Researcher: The target is ferrous iron transport protein A from the Bacteroidota/Chlorobiota group: MITNPVALSKAAKGSRLVIVEVPEGRARAQLLRLGVTKGELIRCLERLPGGTVVILKHRQEIAIGVGLAAHILVVHAGAEQQGRRS

The starting binder is this nanobody, numbered sequentially along its chain: ELQLVESGGGLVQAGGSLTVSCAASGSSISNLNTGWSRQAPGKERELVAEIAYDGTINYADTVKGRFTISRDNAKNTLYLQMNSLKPEDTAMYYCAAEKREGNTGIGIIYWGQGTQVTVSG

Predicted starting complex, target first:
Amino acid sequence: MITNPVALSKAAKGSRLVIVEVPEGRARAQLLRLGVTKGELIRCLERLPGGTVVILKHRQEIAIGVGLAAHILVVHAGAEQQGRRS
Amino acid sequence: ELQLVESGGGLVQAGGSLTVSCAASGSSISNLNTGWSRQAPGKERELVAEIAYDGTINYADTVKGRFTISRDNAKNTLYLQMNSLKPEDTAMYYCAAEKREGNTGIGIIYWGQGTQVTVSG
């Protein structure tokens, strides 16, 4: 099965995703505070016409602009079932 | 923390009018992206109308000419005036505001509980 990471900006609406990479920079600290960090599960709720992605984490809907979403790497849930412990 | 409370929903005959309101508290909604969305049973939530942070107004094609969004910054309240209502406008109407966290490309979307609009006839 395909397990290659894709940009969050390309994720399918409604998909369950695991974060594999978050870009360096000012947004990294804010994403950490929101629980959007490597290894965490999120849902892609909507992809807006301008490229903004709305995700669900910890019952919060978070809007992530297209520039940032293009640099957050994710895999679809179930791609990392082997070796998972938590 | 920003909280949004909708009111003004109800039962209305087709062809009628209704205004729904969204009272915000905890933060000003001036200069935020704000808007109304709706969701009918079994359907996806859809954007109805928005006022962007810069004041730009947009409407869904299905409501253009019939609905008017406005924001009263002094009252910290968002309004949706709905005219020429049709049965297909029946839905739970939700107020939303996006509060940005710094200049990072990240916003938190706050939603109200919704107010039911039912159009009969």

Modeller: Nothing here comes from an assay; every structure and every effect on binding is a prediction.

Researcher: Suppose we introduce T104I and I108L into the nanobody. What happens to binding?

Modeller: Predicted binding decreases. In the parent's CDR3, T104 rests against target R26 and A27 and hydrogen-bonds to Q30, while I108 meets target L34. The candidate has no reliable bound structure, so I can't blame either mutation. The starting design remains the parent.

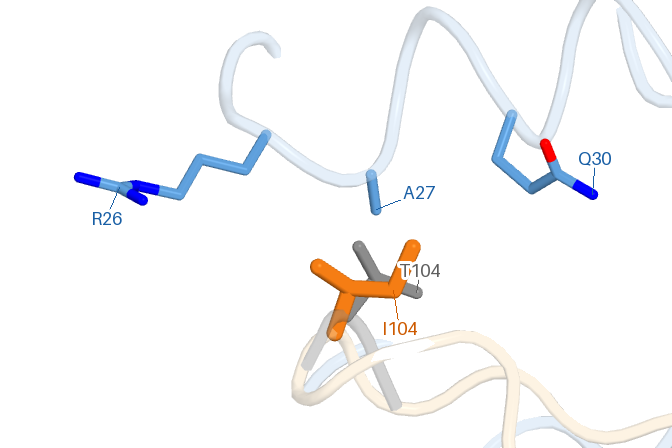
T104I beside target R26, A27 and Q30, with the old side chain gray, the new one orange and target residues blue. In every panel, a dashed line is a polar contact in that particular model; the text follows the consensus of the predictions, so the two can differ.

Researcher: If we make E101L and I109V, do we lose affinity?

Modeller: No, predicted affinity is about the same. In CDR3, E101 hydrogen-bonds to target Q30 through a backbone contact, whereas leucine only grazes Q30 and L34. Binder T104 also loses its bond to Q30. The shorter V109 gives up target V54 but keeps A63 and the backbone bond to E61, which may be enough. The parent stays.

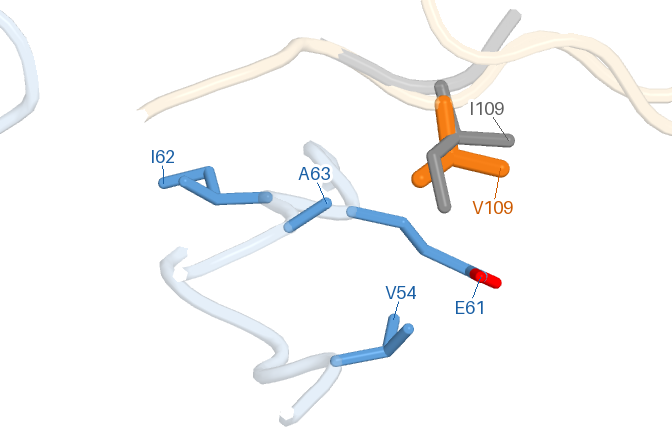
I109V with target V54, E61, I62 and A63.

Researcher: Can I order N58Y with I109V without worrying about losing binding?

Modeller: Yes, binding is expected to hold steady. N58 in CDR2 has no lasting target contact, while the larger tyrosine reaches target P49. Here V109 keeps isoleucine's contacts with target V54, E61 and A63. The added ring contact brings no clear gain in this pairing, so neither mutation is kept.

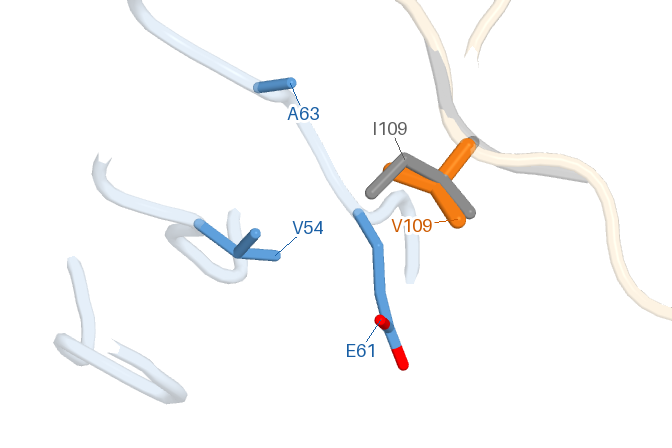
I109V with target V54, E61 and A63.

Researcher: What happens to binding with T104S and G105I?

Modeller: Predicted binding falls sharply. The parent's T104 touches target R26, A27 and Q30, and G105 makes a backbone hydrogen bond with target G65. A branched side chain may crowd that close approach, but the candidate can't be placed with confidence and the mutations come together. The parent stays.

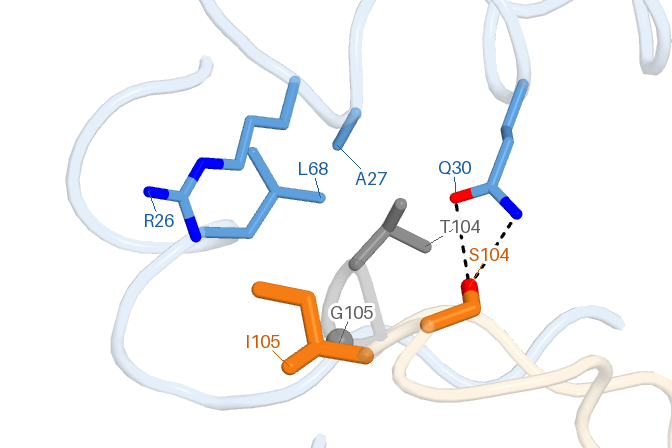
G105I and T104S near target R26, A27, Q30 and L68.

Researcher: Do I106M and I109D cost us affinity?

Modeller: Yes, a great deal in the prediction, so both are dropped. I106 nestles among target A27, Q30, L31 and L68, all in helices, and I109 lies across strand residues V54, E61 and A63. No dependable pose emerges. Aspartate would put a negative charge on a largely nonpolar patch beside target E61, a plausible penalty, though methionine may contribute.

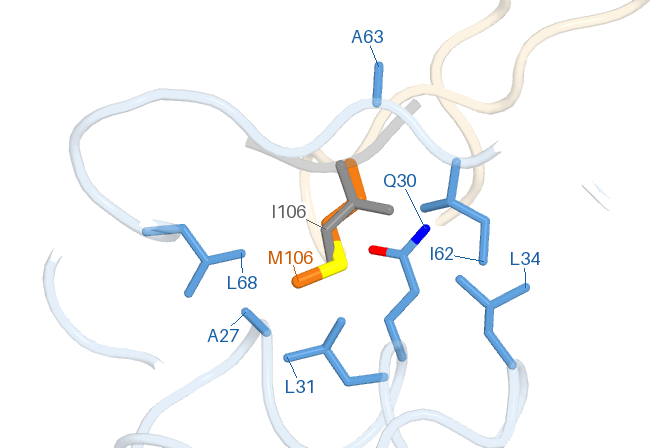
I106M, laid onto the parent's pose, with target A27, Q30, L31, L34, I62, A63 and L68.

Researcher: Can I order T34A and Y53H without risking binding?

Modeller: Yes, modelled binding stays about level. Neither binder position, 34 in CDR1 or 53 in CDR2, touches the target consistently before or after, which fits the lack of effect. The parent is unchanged.

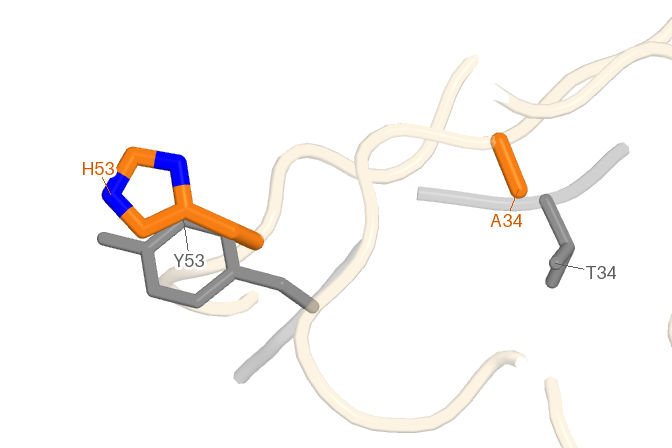
T34A and Y53H, with no target residue near enough to draw.

Researcher: Suppose we introduce N58Y and E98R. How does binding respond?

Modeller: Predicted binding increases greatly, and this becomes the parent. Y58 again reaches target P49, now joined by framework L47. In CDR3, E98 leans on target A63, whereas arginine only brushes L48 and A63. Binder E101 gains packing and a hydrogen bond with target T52, while T104 loses its hold on target R26, A27 and Q30.

Since N58Y is neutral alongside I109V, I suspect E98R or the combination matters. Swapping a negative charge for a positive one may suit a target face bearing E46 and E61, but arginine's own contacts don't explain the gain.

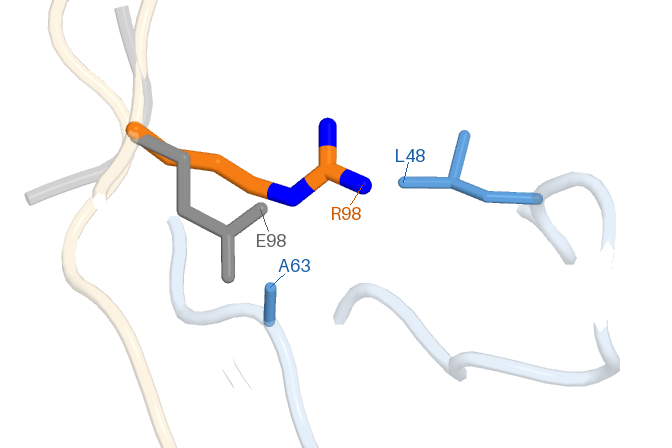
E98R with target L48 and A63.

Researcher: If we add E101L and G105S to that parent, do we lose affinity?

Modeller: Yes, computed affinity falls. E101 bonds to target T52 and touches G65; leucine can't make that side-chain bond and sits against Q30 and L34 instead. S105 keeps the backbone bond to target G65, but binder N103 loses its bonds to target G67 and L68. Gains elsewhere, including a salt bridge from framework R45 to target E46, apparently don't compensate. Neither mutation is kept.

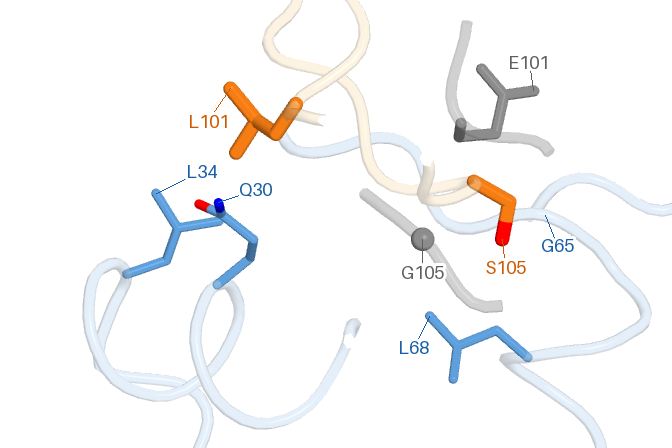
E101L and G105S, with the parent laid onto the new pose, near target Q30, L34, G65 and L68.

Researcher: Can I order Y58F and I106R and count on keeping binding?

Modeller: No, binding is predicted to drop steeply. Y58 lies against target P49, and I106 sits among target Q30, L31, L34 and I64. Phenylalanine retains the ring, whereas arginine brings charge into a mostly hydrophobic pocket, making it the likelier culprit. Without a trustworthy pose, that remains an inference. The parent stays.

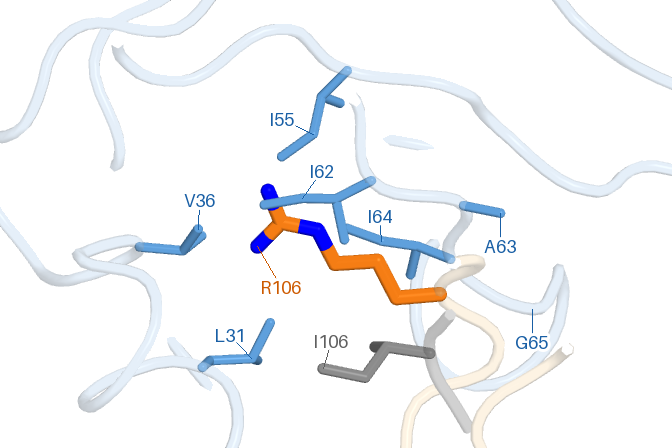
I106R, laid onto the parent's pose, with target L31, V36, I55 and I62 through G65.

Researcher: What does G102Q alone do to binding?

Modeller: Modelled binding decreases, so glycine stays. This CDR3 residue skims target G65 and V66, and glutamine skims only G65. Framework E44 also loses its salt bridge to target K13. The local contacts explain little; perhaps the loop depends on glycine's flexibility.

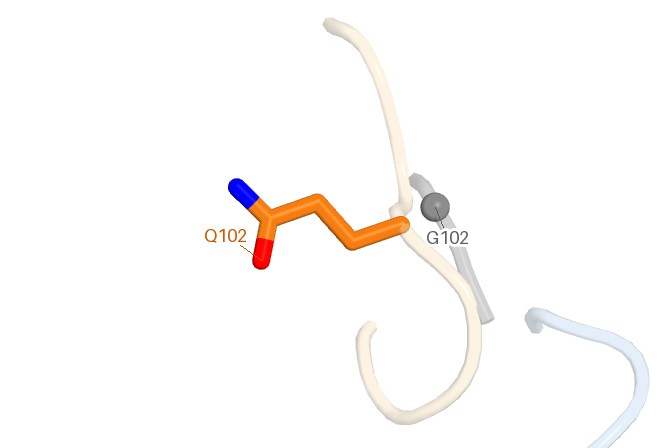
G102Q, with no target residue close enough to show.

Researcher: If we make G105E and I108V, does affinity suffer?

Modeller: Yes, predicted affinity falls a long way. E105 keeps the backbone bond to target G65, adds contact with G65, G67 and L68, and bonds to the L68 backbone. V108 retains target L34 and Q60. However, binder E101 loses target T52 and G65, so making room for glutamate may displace another part of the loop. Valine's share is unresolved, and both are discarded.

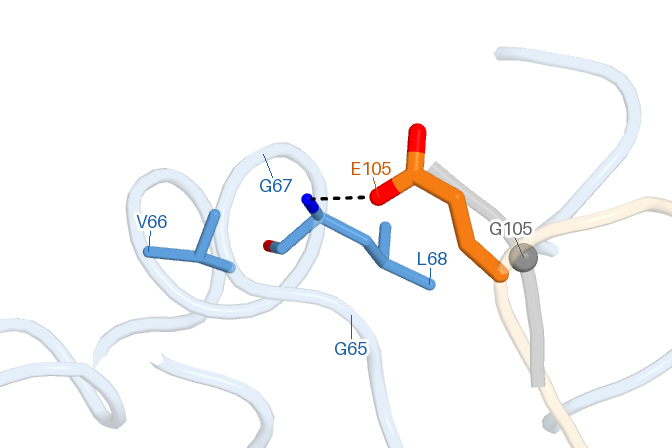
G105E with target G65, V66, G67 and L68.

Researcher: Can I order G107A without worrying about binding?

Modeller: No, binding is expected to drop. The backbone bond to target A63 survives, but binder E101 again loses target T52 and G65. Binder R98 settles against target L48, and T104 against target R26 and A27. Even a methyl group seems enough to shift how CDR3 sits, so G107 stays.

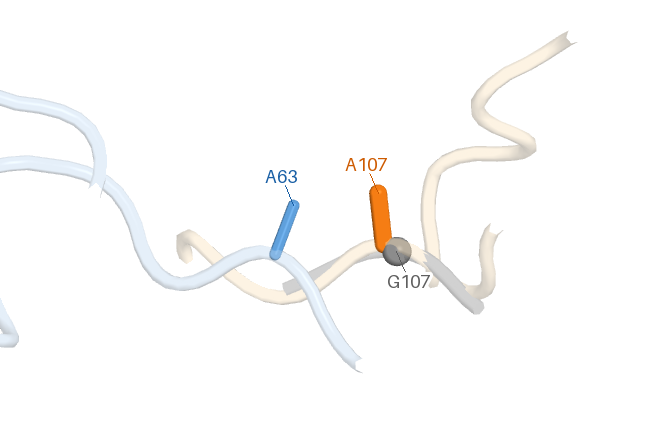
G107A beside target A63.

Researcher: Say we introduce I108Q and I109K. What happens to binding?

Modeller: Computed binding decreases sharply. I108 contacts target L34 and Q60, while glutamine hardly reaches Q60 and E61. K109 keeps the backbone bond to target E61 and gains a salt bridge with E46, but loses V54 and A63. Binder I106 also trades target I64 for L68. The new charge pair probably can't repay the lost hydrophobic packing. The parent stays.

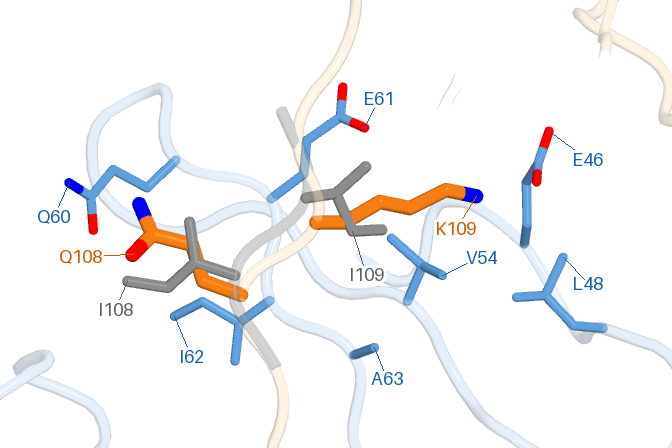
I109K and I108Q with target E46, L48, V54 and Q60 through A63.

Researcher: Would we lose affinity with N103E and I108H?

Modeller: Yes, the predicted loss is large. N103 makes backbone bonds with target V66, G67 and L68, plus a side-chain bond to the G67 backbone. Glutamate, lacking asparagine's amide donor, keeps only the backbone bonds to G67 and L68. H108 loses target L34 and Q60 and finds no stable replacement, and framework E44 loses target K13. Either mutation could be responsible, and neither is kept.

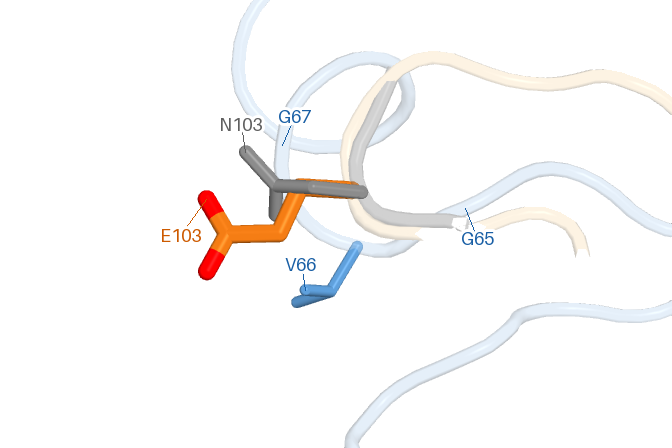
N103E with target G65, V66 and G67.

Researcher: Can I order G105S by itself without losing binding?

Modeller: No, predicted binding weakens, so the parent stays. Serine keeps the backbone bond to target G65, and no contact change explains the loss. The loop may need a backbone shape or tight fit that glycine allows more easily.

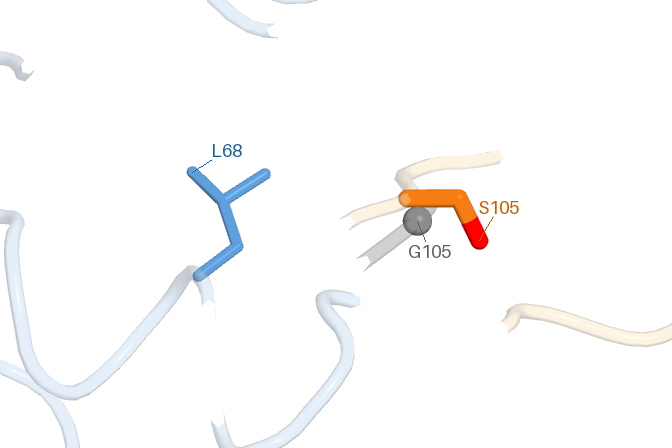
G105S near target L68.

Researcher: And what happens to binding with T104S by itself?

Modeller: Predicted binding increases, and this becomes the parent. Threonine and serine both make only glancing contact with target A27 and L68, so the contacts don't account for it. Removing the branch may let the loop settle more comfortably. This also points to G105I in the earlier paired loss, although that candidate has a different parent.

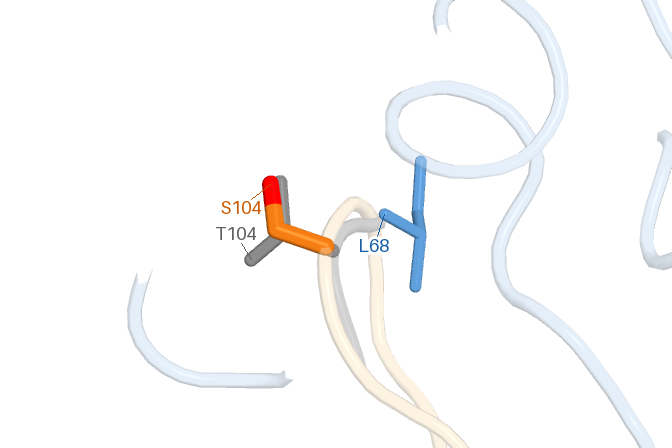
T104S near target L68.

Researcher: If we now make G105T, do we lose affinity?

Modeller: Yes, modelled affinity falls steeply. The backbone bond to target G65 persists, but neighbouring binder I106 leaves target L31 and picks up L34, V36 and L68. As with the other replacements at 105, a side chain may distort the loop's fit. Glycine stays.

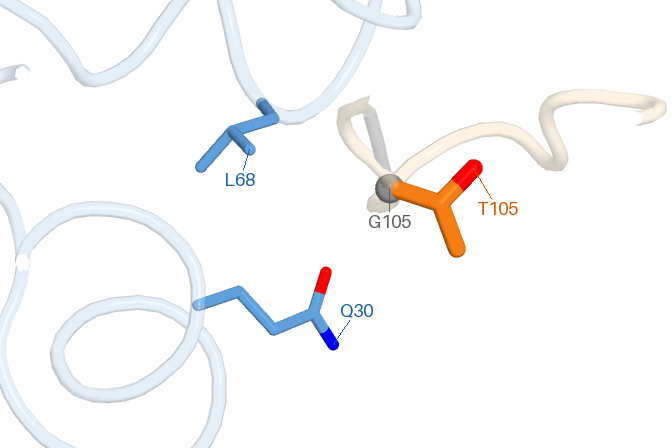
G105T with target Q30 and L68.

Researcher: Can I order I108L and I109Y without putting binding at risk?

Modeller: No, binding is expected to drop greatly. L108 still meets target L34. Y109 keeps target V54 and E61 but loses A63 and the backbone bond to E61, while binder E101 loses target G65. The ring may be too bulky for close backbone pairing, though its effect isn't isolated. Both mutations are dropped.

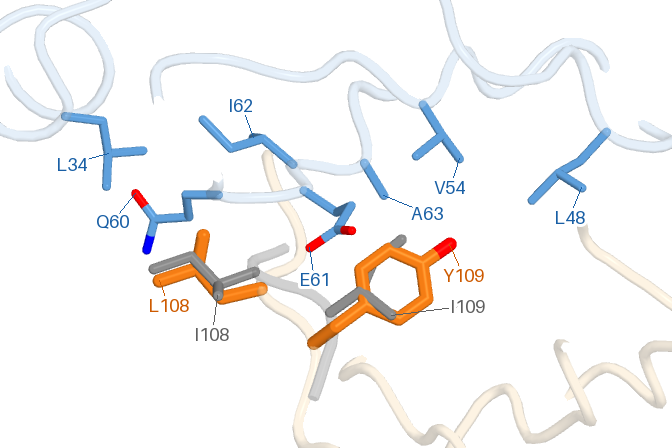
I109Y and I108L with target L34, L48, V54 and Q60 through A63.

Researcher: Which design comes out best overall?

Modeller: The one carrying N58Y, E98R and T104S, with a confidently modelled interface and predicted binding far better than the start: ELQLVESGGGLVQAGGSLTVSCAASGSSISNLNTGWSRQAPGKERELVAEIAYDGTIYYADTVKGRFTISRDNAKNTLYLQMNSLKPEDTAMYYCAARKREGNSGIGIIYWGQGTQVTVSG

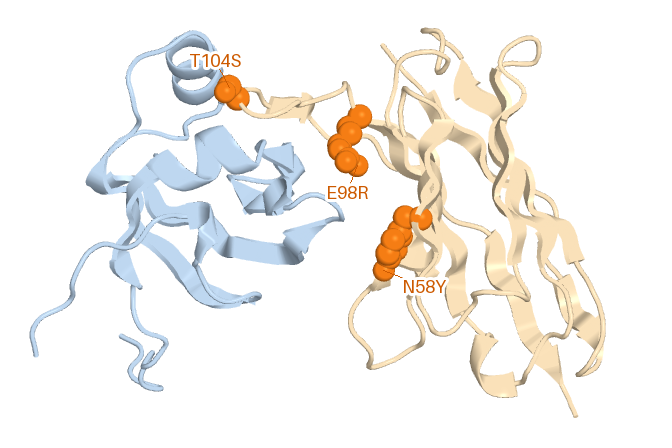
The whole final complex, with the target pale blue, the binder pale orange and the side chains changed by N58Y, E98R and T104S as orange spheres.

Researcher: So what does this target want from a binder?

Modeller: The predictions favor a CDR3 that pairs closely with the target's backbone: binder I109 with E61, G107 with A63, G105 with G65, and N103 with G67 and L68. Hydrophobic side chains of isoleucine's size suit the surfaces alongside, with I106 against target L31, I62 and I64, I108 against L34, and I109 across V54 and A63.

Around that core, binder E101 supplies a hydrogen-bond acceptor for target T52, although leucine there is tolerated in the starting background. Framework E44 and R45 offer opposite charges to target K13 and E61, and W111 also bonds to E61. The predictions favor Y58, which joins L47 on target P49, together with R98, and a small serine at 104.

They argue against replacing binder glycines 102, 105 or 107. Candidates with charge at 106 or 109, polar residues at 108, or tyrosine at 109 also fare far worse, though always with a second mutation present. An extra contact appears to be worth less than preserving the loop's close fit and its hydrophobic packing.